Substitutions in an antibody Fv modelled against holo-[acyl-carrier-protein] synthase

The starting design was an antibody Fv that lay across helices and loops of holo-[acyl-carrier-protein] synthase from a Clostridiales bacterium, using its light chain and heavy CDR-H3. All structures and outcomes were computed rather than measured, so every effect on binding is a prediction.

Target sequence: MIIGIGIDLCDAERIRRIPERERFLTRYFTQAERDYIASRGVNGDDSAAACYAAKEAFLKALGTGIGAAGLQEVSVLHAESGAPYLSLTGKALQLCQEKGVQHMHLSITHERGLAAAVVILEA

Starting design: VH: EVQLVESGGGLVQPGRSLRLSCTASGFTFSDNAMDWVRQAPGKGLEWVAEIKSKTENYHTEYAESVKGRFTISRDDSKSIVYLQMNSLRTEDTALYYCTRPSTEGGGLTDDYALDVWGKGTTVTVSS VL: DIQMTQSPSSVSASVGDRVTITCRASQSISTEPNWYQQKPGKAPKLLIYKAFFLESGVPSRFSGSGSGTDFTLTISSLQPEDFASYFCQQSFSYPLTFGGGTKVEME

Co-folded model of the target and the binder:
């Protein structure tokens, strides 16, 4: 049974234009995500946009309203194949357990600086 | 061009009623929540009310100072949001702005930045 | 309700000055605040959303930062068009609330 679906778009230009970029990255991204973004070199802004879109799509799929969980509690990791997946901690994990989420599905695509992410939460 | 135009303001006595209207153009009105924000003369900004889109069942939220007296509503076929203001008090005197919470860039589900503002309509409540 | 305490209430500055405005939330907020500019007789204009992001068309001399309870708006080199009032706004919980405003005026 599908518990929730979320989709989000993030333009890498929005990320690129952030003046306090390092504080933004530290605020919203886990260390694993920051390491991944740094490893992407000139593609780092695109990778940050993709991770950001995935985290936002997850929060939309969870559907919990204002203030329920933070972006640091949702980590976008990459398998050896390069496929992205979600890892949860804290309130995000607790809320998923309370809602009976058994499987999380994540897909990300890119086109011309725009990242799109879809999250499906399944019982 | 995205535009919000408020109307219906005026001078009224305490205890009376007014209905404000805000006509929206240049965007898909039915996909967006809509808000009212007011500013008393020489004062700061005060959020008043919000109405969600149809997909969120037209859910409404109100500031405590207006709850029970004001009613926000919308007509998606006309792209109009309304604020019915009953039992008006002198402290309701303000410039009333119609505003749109941002959905562009689709970031946080809980982040309601007010990215479009009208010019406002003045409500004066005085004996 | 979450109160947003903004300081200073006013600042006198000259063109070219660096101006920093602070906003403190009465509790920790995970949805970081927005910032608005309002010129006399005009409606507010969104400058920064989610504490960090510049709204389209906003020059890069404006920057935002912060987390938890403490947030800042900085104008790195004040321009003549930047003399205005500035407001922070939280959208973490209803009711949505604004800071009391900061008037930036010519020295």

Numbering is sequential along each chain, not by an antibody scheme; binder residues are marked heavy or light, and all others belong to the target. Light F52 and light F53 in CDR-L2 shared a largely hydrophobic patch around I18 and F24. Salt bridges joined light E32 to R27 and light K50 to E56. CDR-H3 reached R14, E56 and K60, and met CDR-L3 at I66. This design was the first reference, the running best on which each trial was built and against which it was judged.

Trial 1 made the substitutions light L54R/F92Q. Light L54 had rested against R17 and P19, and light F92 against I66 and G67. Predicted affinity decreased sharply, and the reference was kept. The variant could not be placed reliably on the target. An arginine beside R17 may have been repelled, and glutamine would cover I66 less well, but the two effects were not separated.

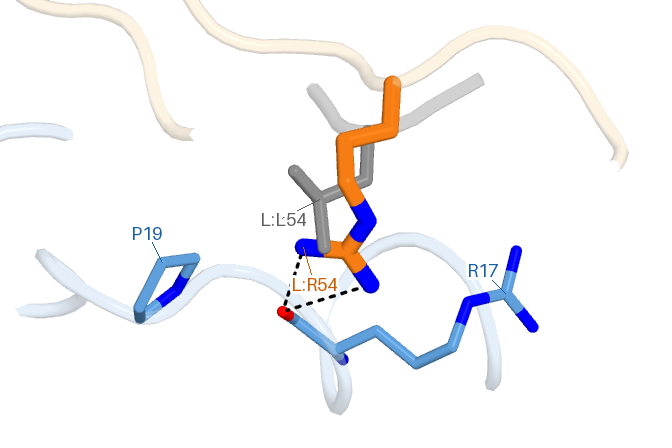
Light L54R beside target R17 and P19, with the old side chain in gray, the new one in orange and target residues in blue. Throughout, dashed lines are the polar contacts of just the one model drawn; some don't hold up in repeat predictions, and the text doesn't count them.

Trial 2 combined heavy G107K with light S30E/F52M. Heavy G107 had grazed R14, Y52 and E56, light S30 had a backbone hydrogen bond with R27, and light F52 lay among I18, E20, R23, F24, R27 and Y28. The variant was a much poorer predicted binder and was dropped. No dependable pose emerged. Flexible methionine may have been a weak replacement for a well-surrounded ring, although either other substitution could have contributed.

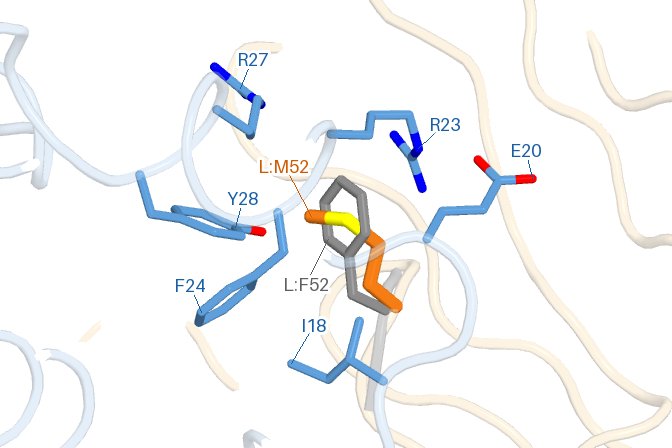
Light F52M among target I18, E20, R23, F24, R27 and Y28.

Trial 3 introduced heavy G106S/G107S in CDR-H3. The first glycine had only brushed D8, L9 and R14, and the second R14, Y52 and E56. The pair was predicted to be tolerated, with no gain, so the reference stood. Both serines stayed marginal to the interface, while light S67 gained contact with R27 and light S30 lost its hydrogen bond there. The loop apparently had room for small side chains.

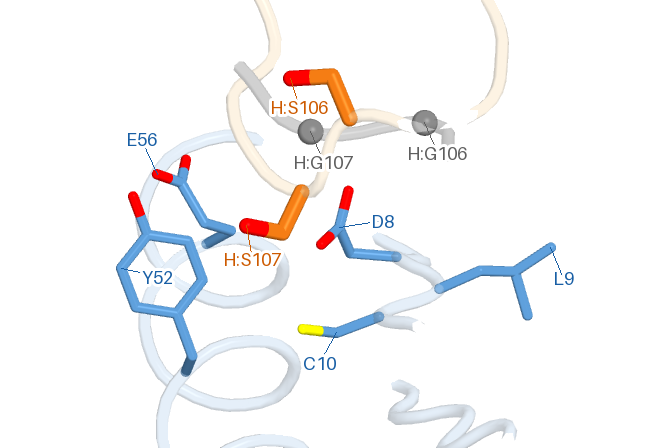
Heavy G106S/G107S near target D8, L9, Y52 and E56, with the old binder laid onto the new pose.

Trial 4 joined heavy L108Y to light K50I/F52I. Heavy L108 had contacted E56 and L71, light K50 had paired with E56, and light F52 had occupied the patch around F24. The set was predicted to be severely damaging and was discarded. The model found no convincing arrangement. Isoleucine supplies neither a charge nor a flat ring, so two neighbouring interactions were probably compromised together.

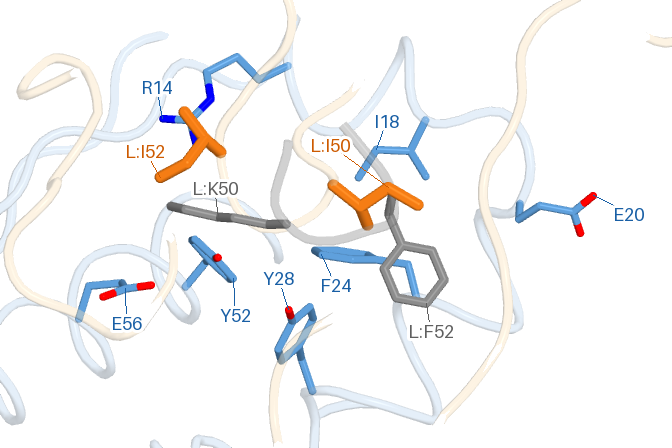
Light K50I/F52I laid onto the earlier pose, with target I18, F24, Y28, Y52 and E56.

In trial 5, heavy L108R/D110E accompanied light F53E. Heavy L108 had lain against E56 and L71, heavy D110 had skimmed I66, and light F53 had nestled among I15, I18, F24 and Y52. By the model, this variant was far less likely to bind, and the reference remained. Its position was unresolved. Burying a carboxylate among nonpolar side chains is costly, making light F53E a plausible, though unisolated, cause.

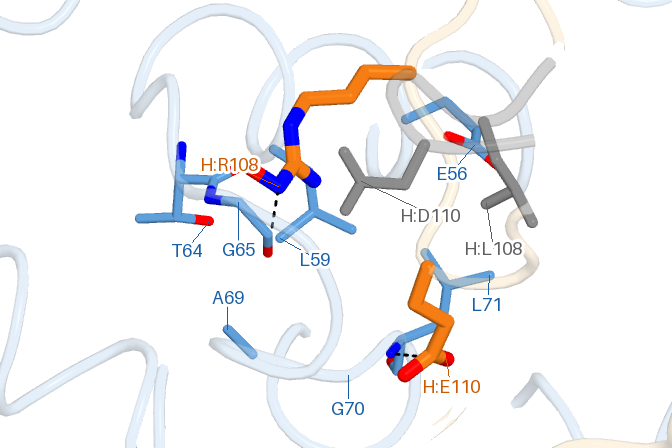
Heavy L108R/D110E with target E56, L59, G65 and L71.

Trial 6 tested heavy G106K with light F53S/Y94A. The glycine had sat near D8, L9 and R14, while light F53 filled its hydrophobic site and light Y94 touched I66. These changes were predicted to diminish binding greatly and were not kept. No trustworthy contacts could be assigned. Shrinking two aromatic residues presumably gave up buried surface, and the lysine may have been unwelcome near R14.

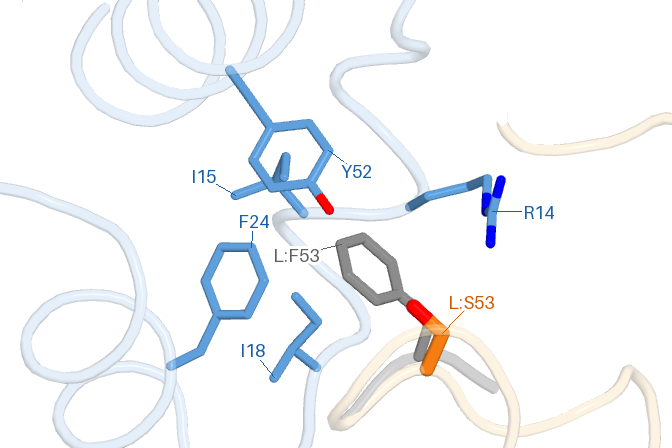
Light F53S with target R14, I15, I18, F24 and Y52.

Trial 7 paired heavy G105D with light Y49D. Both original residues had hydrogen-bonded to R14, the glycine through its backbone. The result was a poorer predicted binder, leaving the reference in place. It had no reliable pose. Although aspartate complements arginine in charge, it may have been too short to replace the tyrosine or too restrictive in place of the glycine.

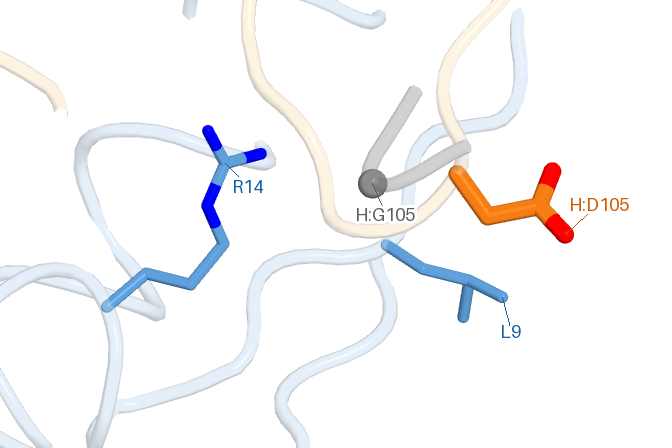
Heavy G105D beside target L9 and R14.

Trial 8 made heavy G105W and light L54E, altering the glycine bonded to R14 and the leucine against R17 and P19. Predicted affinity decreased steeply, and neither was retained. The complex could not be modelled with confidence. Tryptophan may have crowded the loop, while glutamate would offer P19 less nonpolar surface despite its possible attraction to R17.

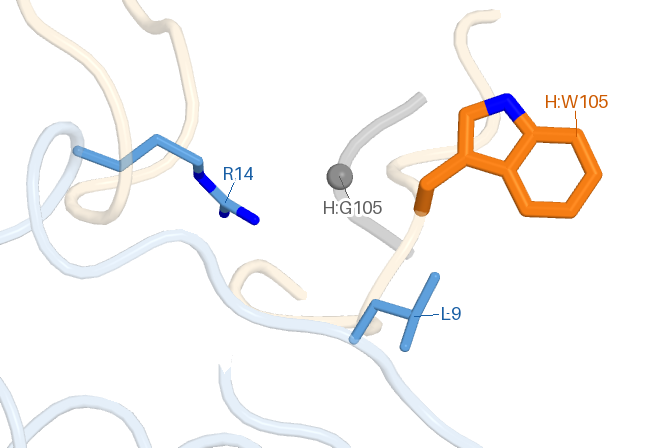
Heavy G105W laid onto the earlier pose, with target L9 and R14.

Trial 9 introduced light E32Q/K50D. Light E32 had a salt bridge to R27 and a hydrogen bond to Y28, and light K50 a salt bridge to E56. The pair was predicted to be highly damaging and was set aside. No settled pose was obtained. Lost charge complementarity was the likely reason, since one bridging residue was neutralized and the other reversed to face E56 with a like charge.

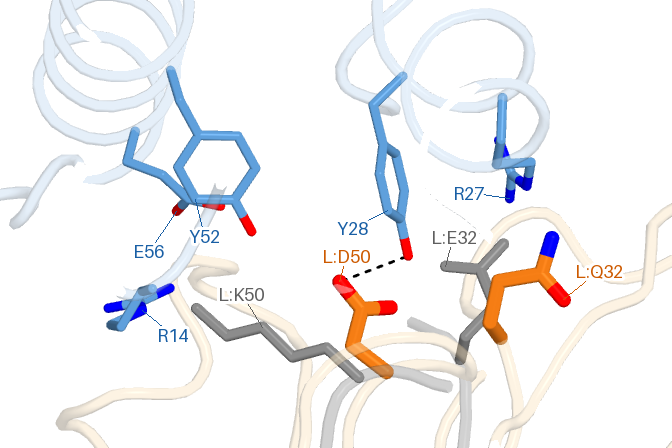
Light E32Q/K50D with target R14, R27, Y28, Y52 and E56.

Trial 10 combined heavy G106K/D110G with light F53D. The heavy residues had made only glancing contacts, near R14 and I66 respectively, whereas light F53 had pressed against I15, I18, F24 and Y52. The model judged binding much less likely, and the reference was unchanged. Placement was uncertain. As with glutamate, an acid probably suited the phenylalanine's site poorly, though the heavy substitutions could share responsibility.

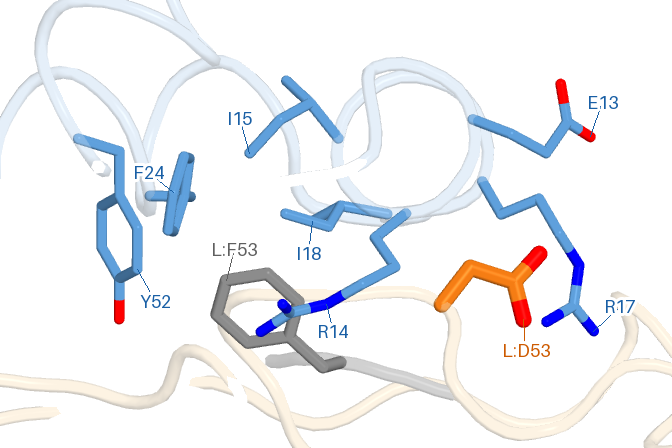
Light F53D laid onto the earlier pose, with target I15, I18, F24 and Y52.

Trial 11 brought together heavy E104Y/Y112H and light S30E. Heavy E104 had lacked a consistent partner, heavy Y112 had touched I66, and light S30 had its backbone hydrogen bond with R27. Predicted affinity increased, and this variant became the reference. Heavy Y104 now leaned on R14, heavy H112 had no stable contact, and light E30 lay at the edge of R27 and G70. The new packing or the added negative charge near R27 may have helped. Light S30E had also been in trial 2, so that loss more likely involved its companions.

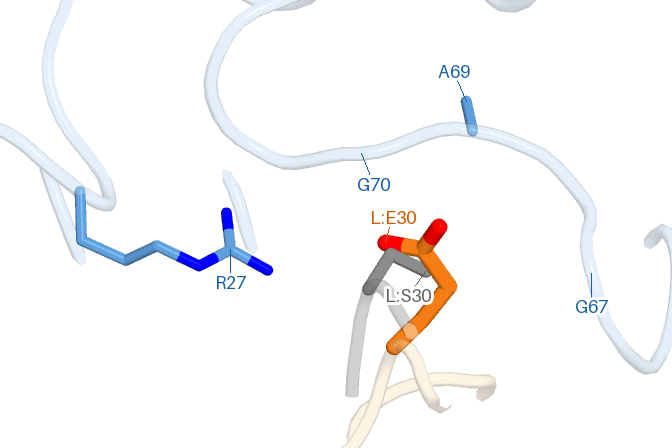
Light S30E near target R27, G67, A69 and G70.

Trial 12 tested heavy G106E with light F53V. In the new reference, the glycine had grazed D8, E56 and K60, and the phenylalanine had contacted R14, I15, I18, F24 and Y52. This was a far poorer predicted binder and was not carried forward. Its contacts could not be established. Valine is nonpolar but small, suggesting that the site needed size as well as hydrophobicity, although glutamate near D8 and E56 might also have hurt.

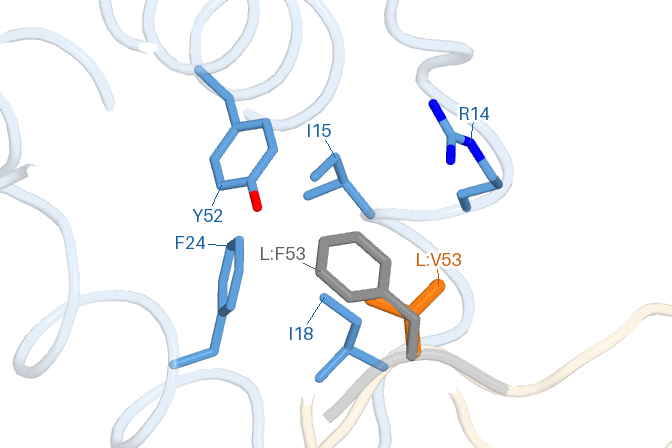
Light F53V laid onto the earlier pose, with target R14, I15, I18, F24 and Y52.

Trial 13 made heavy G107S and light A51G. Heavy G107 had just reached K60, and light A51 had no persistent contact. The pair was predicted to boost binding and entered the reference. Heavy S107 settled against K60 and light G51 brushed R23, while light E32 lost its packing against Y28. Closer contact with K60 or a small adjustment of CDR-L2 could explain the gain, but neither substitution was tested alone.

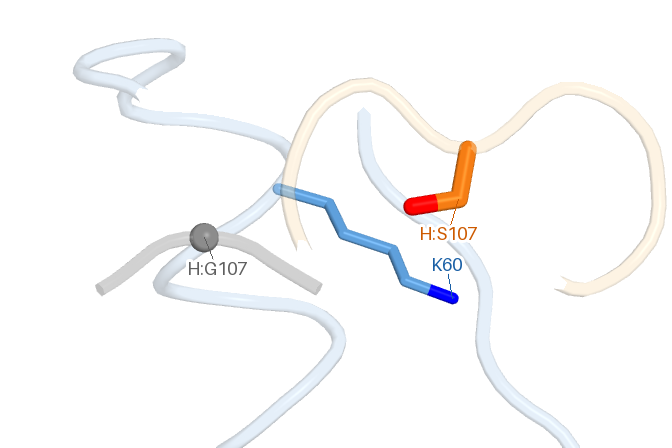
Heavy G107S beside target K60, with the old binder laid onto the new pose.

Trial 14 paired heavy Y104S with light K50R. The tyrosine had by then shifted against D8, and the lysine had a hydrogen bond to Y52 and a salt bridge to E56. Predicted affinity was essentially unchanged, and the reference was kept. Heavy S104 had no steady partner. Light R50 preserved both interactions and added a backbone hydrogen bond with Y28, against which light E32 packed again. Either basic side chain therefore seemed able to serve E56.

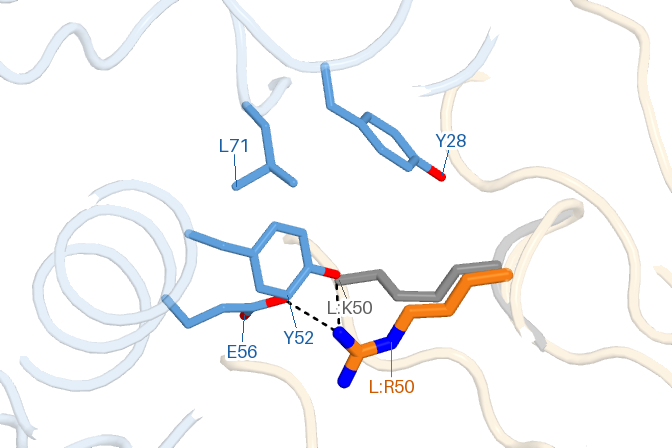
Light K50R with target Y28, Y52, E56 and L71.

Trial 15 introduced heavy Y104N/D110L, replacing the tyrosine against D8 and an aspartate without regular contact. The substitutions were predicted to be tolerated but brought no advantage and were not adopted. Heavy N104 formed a backbone hydrogen bond with K60, and heavy L110 met E56. These contacts may simply have offset the loss of the tyrosine's packing.

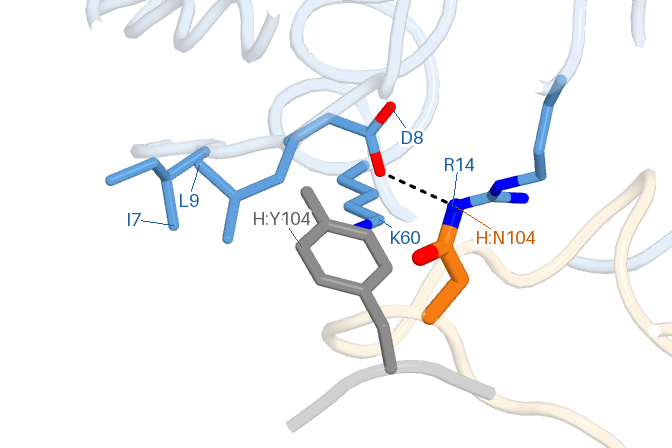
Heavy Y104N with target I7, D8, L9, R14 and K60.

Trial 16 combined heavy G106S with light T31I. The glycine had no lasting contact in this reference, and the threonine had lightly touched R27 and Y28. The combination was predicted to be advantageous and became the reference. Heavy S106 still lacked a partner and light I31 only grazed Y28, so direct contacts did not explain the improvement.

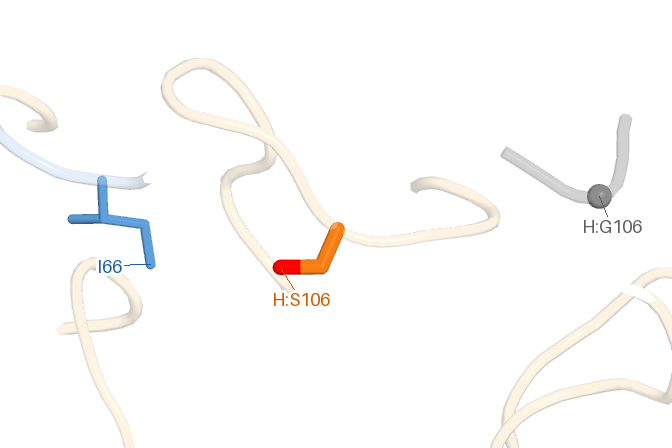
Heavy G106S and target I66, with the old binder laid onto the new pose.

Trial 17 made heavy L108S and light I31L. Heavy L108 had come to rest on L59, and light I31 had skimmed Y28. By the model, the variant was about as likely to bind as the reference, which was retained. Heavy S108 contacted K60, and light L31 brushed R27 and Y28. Heavy H112 gained contact with I66 as light F92 lost it, and light E32 added packing against R27 and a backbone hydrogen bond with Y28. This rearrangement may have compensated for the missing leucine.

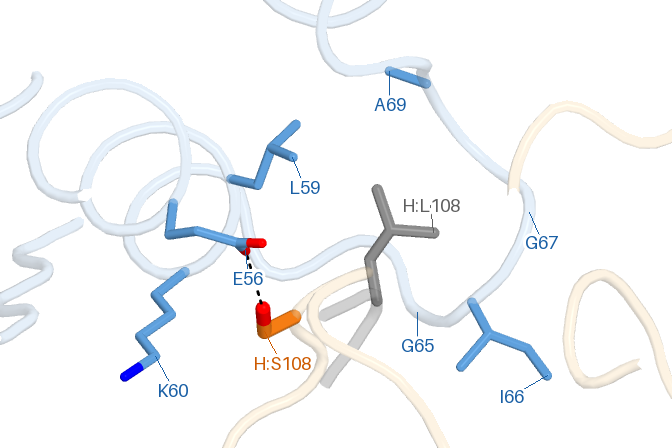
Heavy L108S with target E56, L59, K60 and I66.

The best design came from trial 16 and carried heavy E104Y/G106S/G107S/Y112H and light S30E/T31I/A51G. It was a far better predicted binder than the start, with a confidently modelled interface.

Final design: VH: EVQLVESGGGLVQPGRSLRLSCTASGFTFSDNAMDWVRQAPGKGLEWVAEIKSKTENYHTEYAESVKGRFTISRDDSKSIVYLQMNSLRTEDTALYYCTRPSTYGSSLTDDHALDVWGKGTTVTVSS VL: DIQMTQSPSSVSASVGDRVTITCRASQSIEIEPNWYQQKPGKAPKLLIYKGFFLESGVPSRFSGSGSGTDFTLTISSLQPEDFASYFCQQSFSYPLTFGGGTKVEME

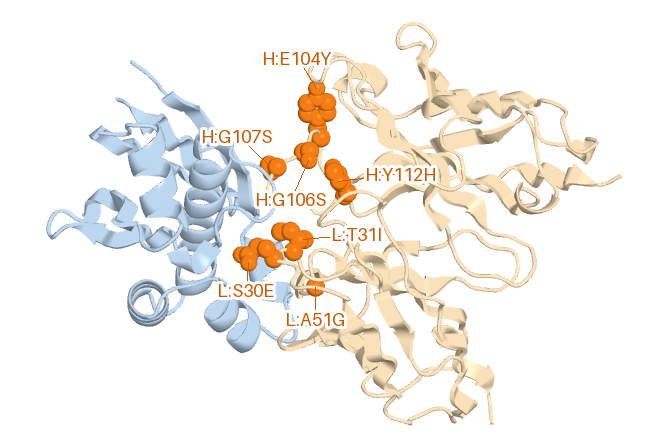
The final complex, with the target in pale blue, the binder in pale orange and side chains that differ from the start as orange spheres.

Overall, the predictions favored an aromatic core bordered by complementary charges, though every trial changed several residues and individual roles remain inferred. Light F52 and light F53 covered I18, F24, Y28 and Y52. Acidic light E30 and light E32 formed salt bridges with R27, the latter also with R23, while E56 was suited by lysine or arginine at light 50. Light Y49 hydrogen-bonded to R14, and nonpolar light L54 and light F92 covered P19 and I66 respectively. In CDR-H3, heavy L108 met L59 and heavy T109 hydrogen-bonded to E56, but this loop was more adaptable, accepting serine at heavy 106, 107 and 108. The predictions disfavored combinations that replaced either CDR-L2 phenylalanine, removed the positive charge at light 50, put a charge at light 54, or placed charged or aromatic side chains at heavy 105 to 108.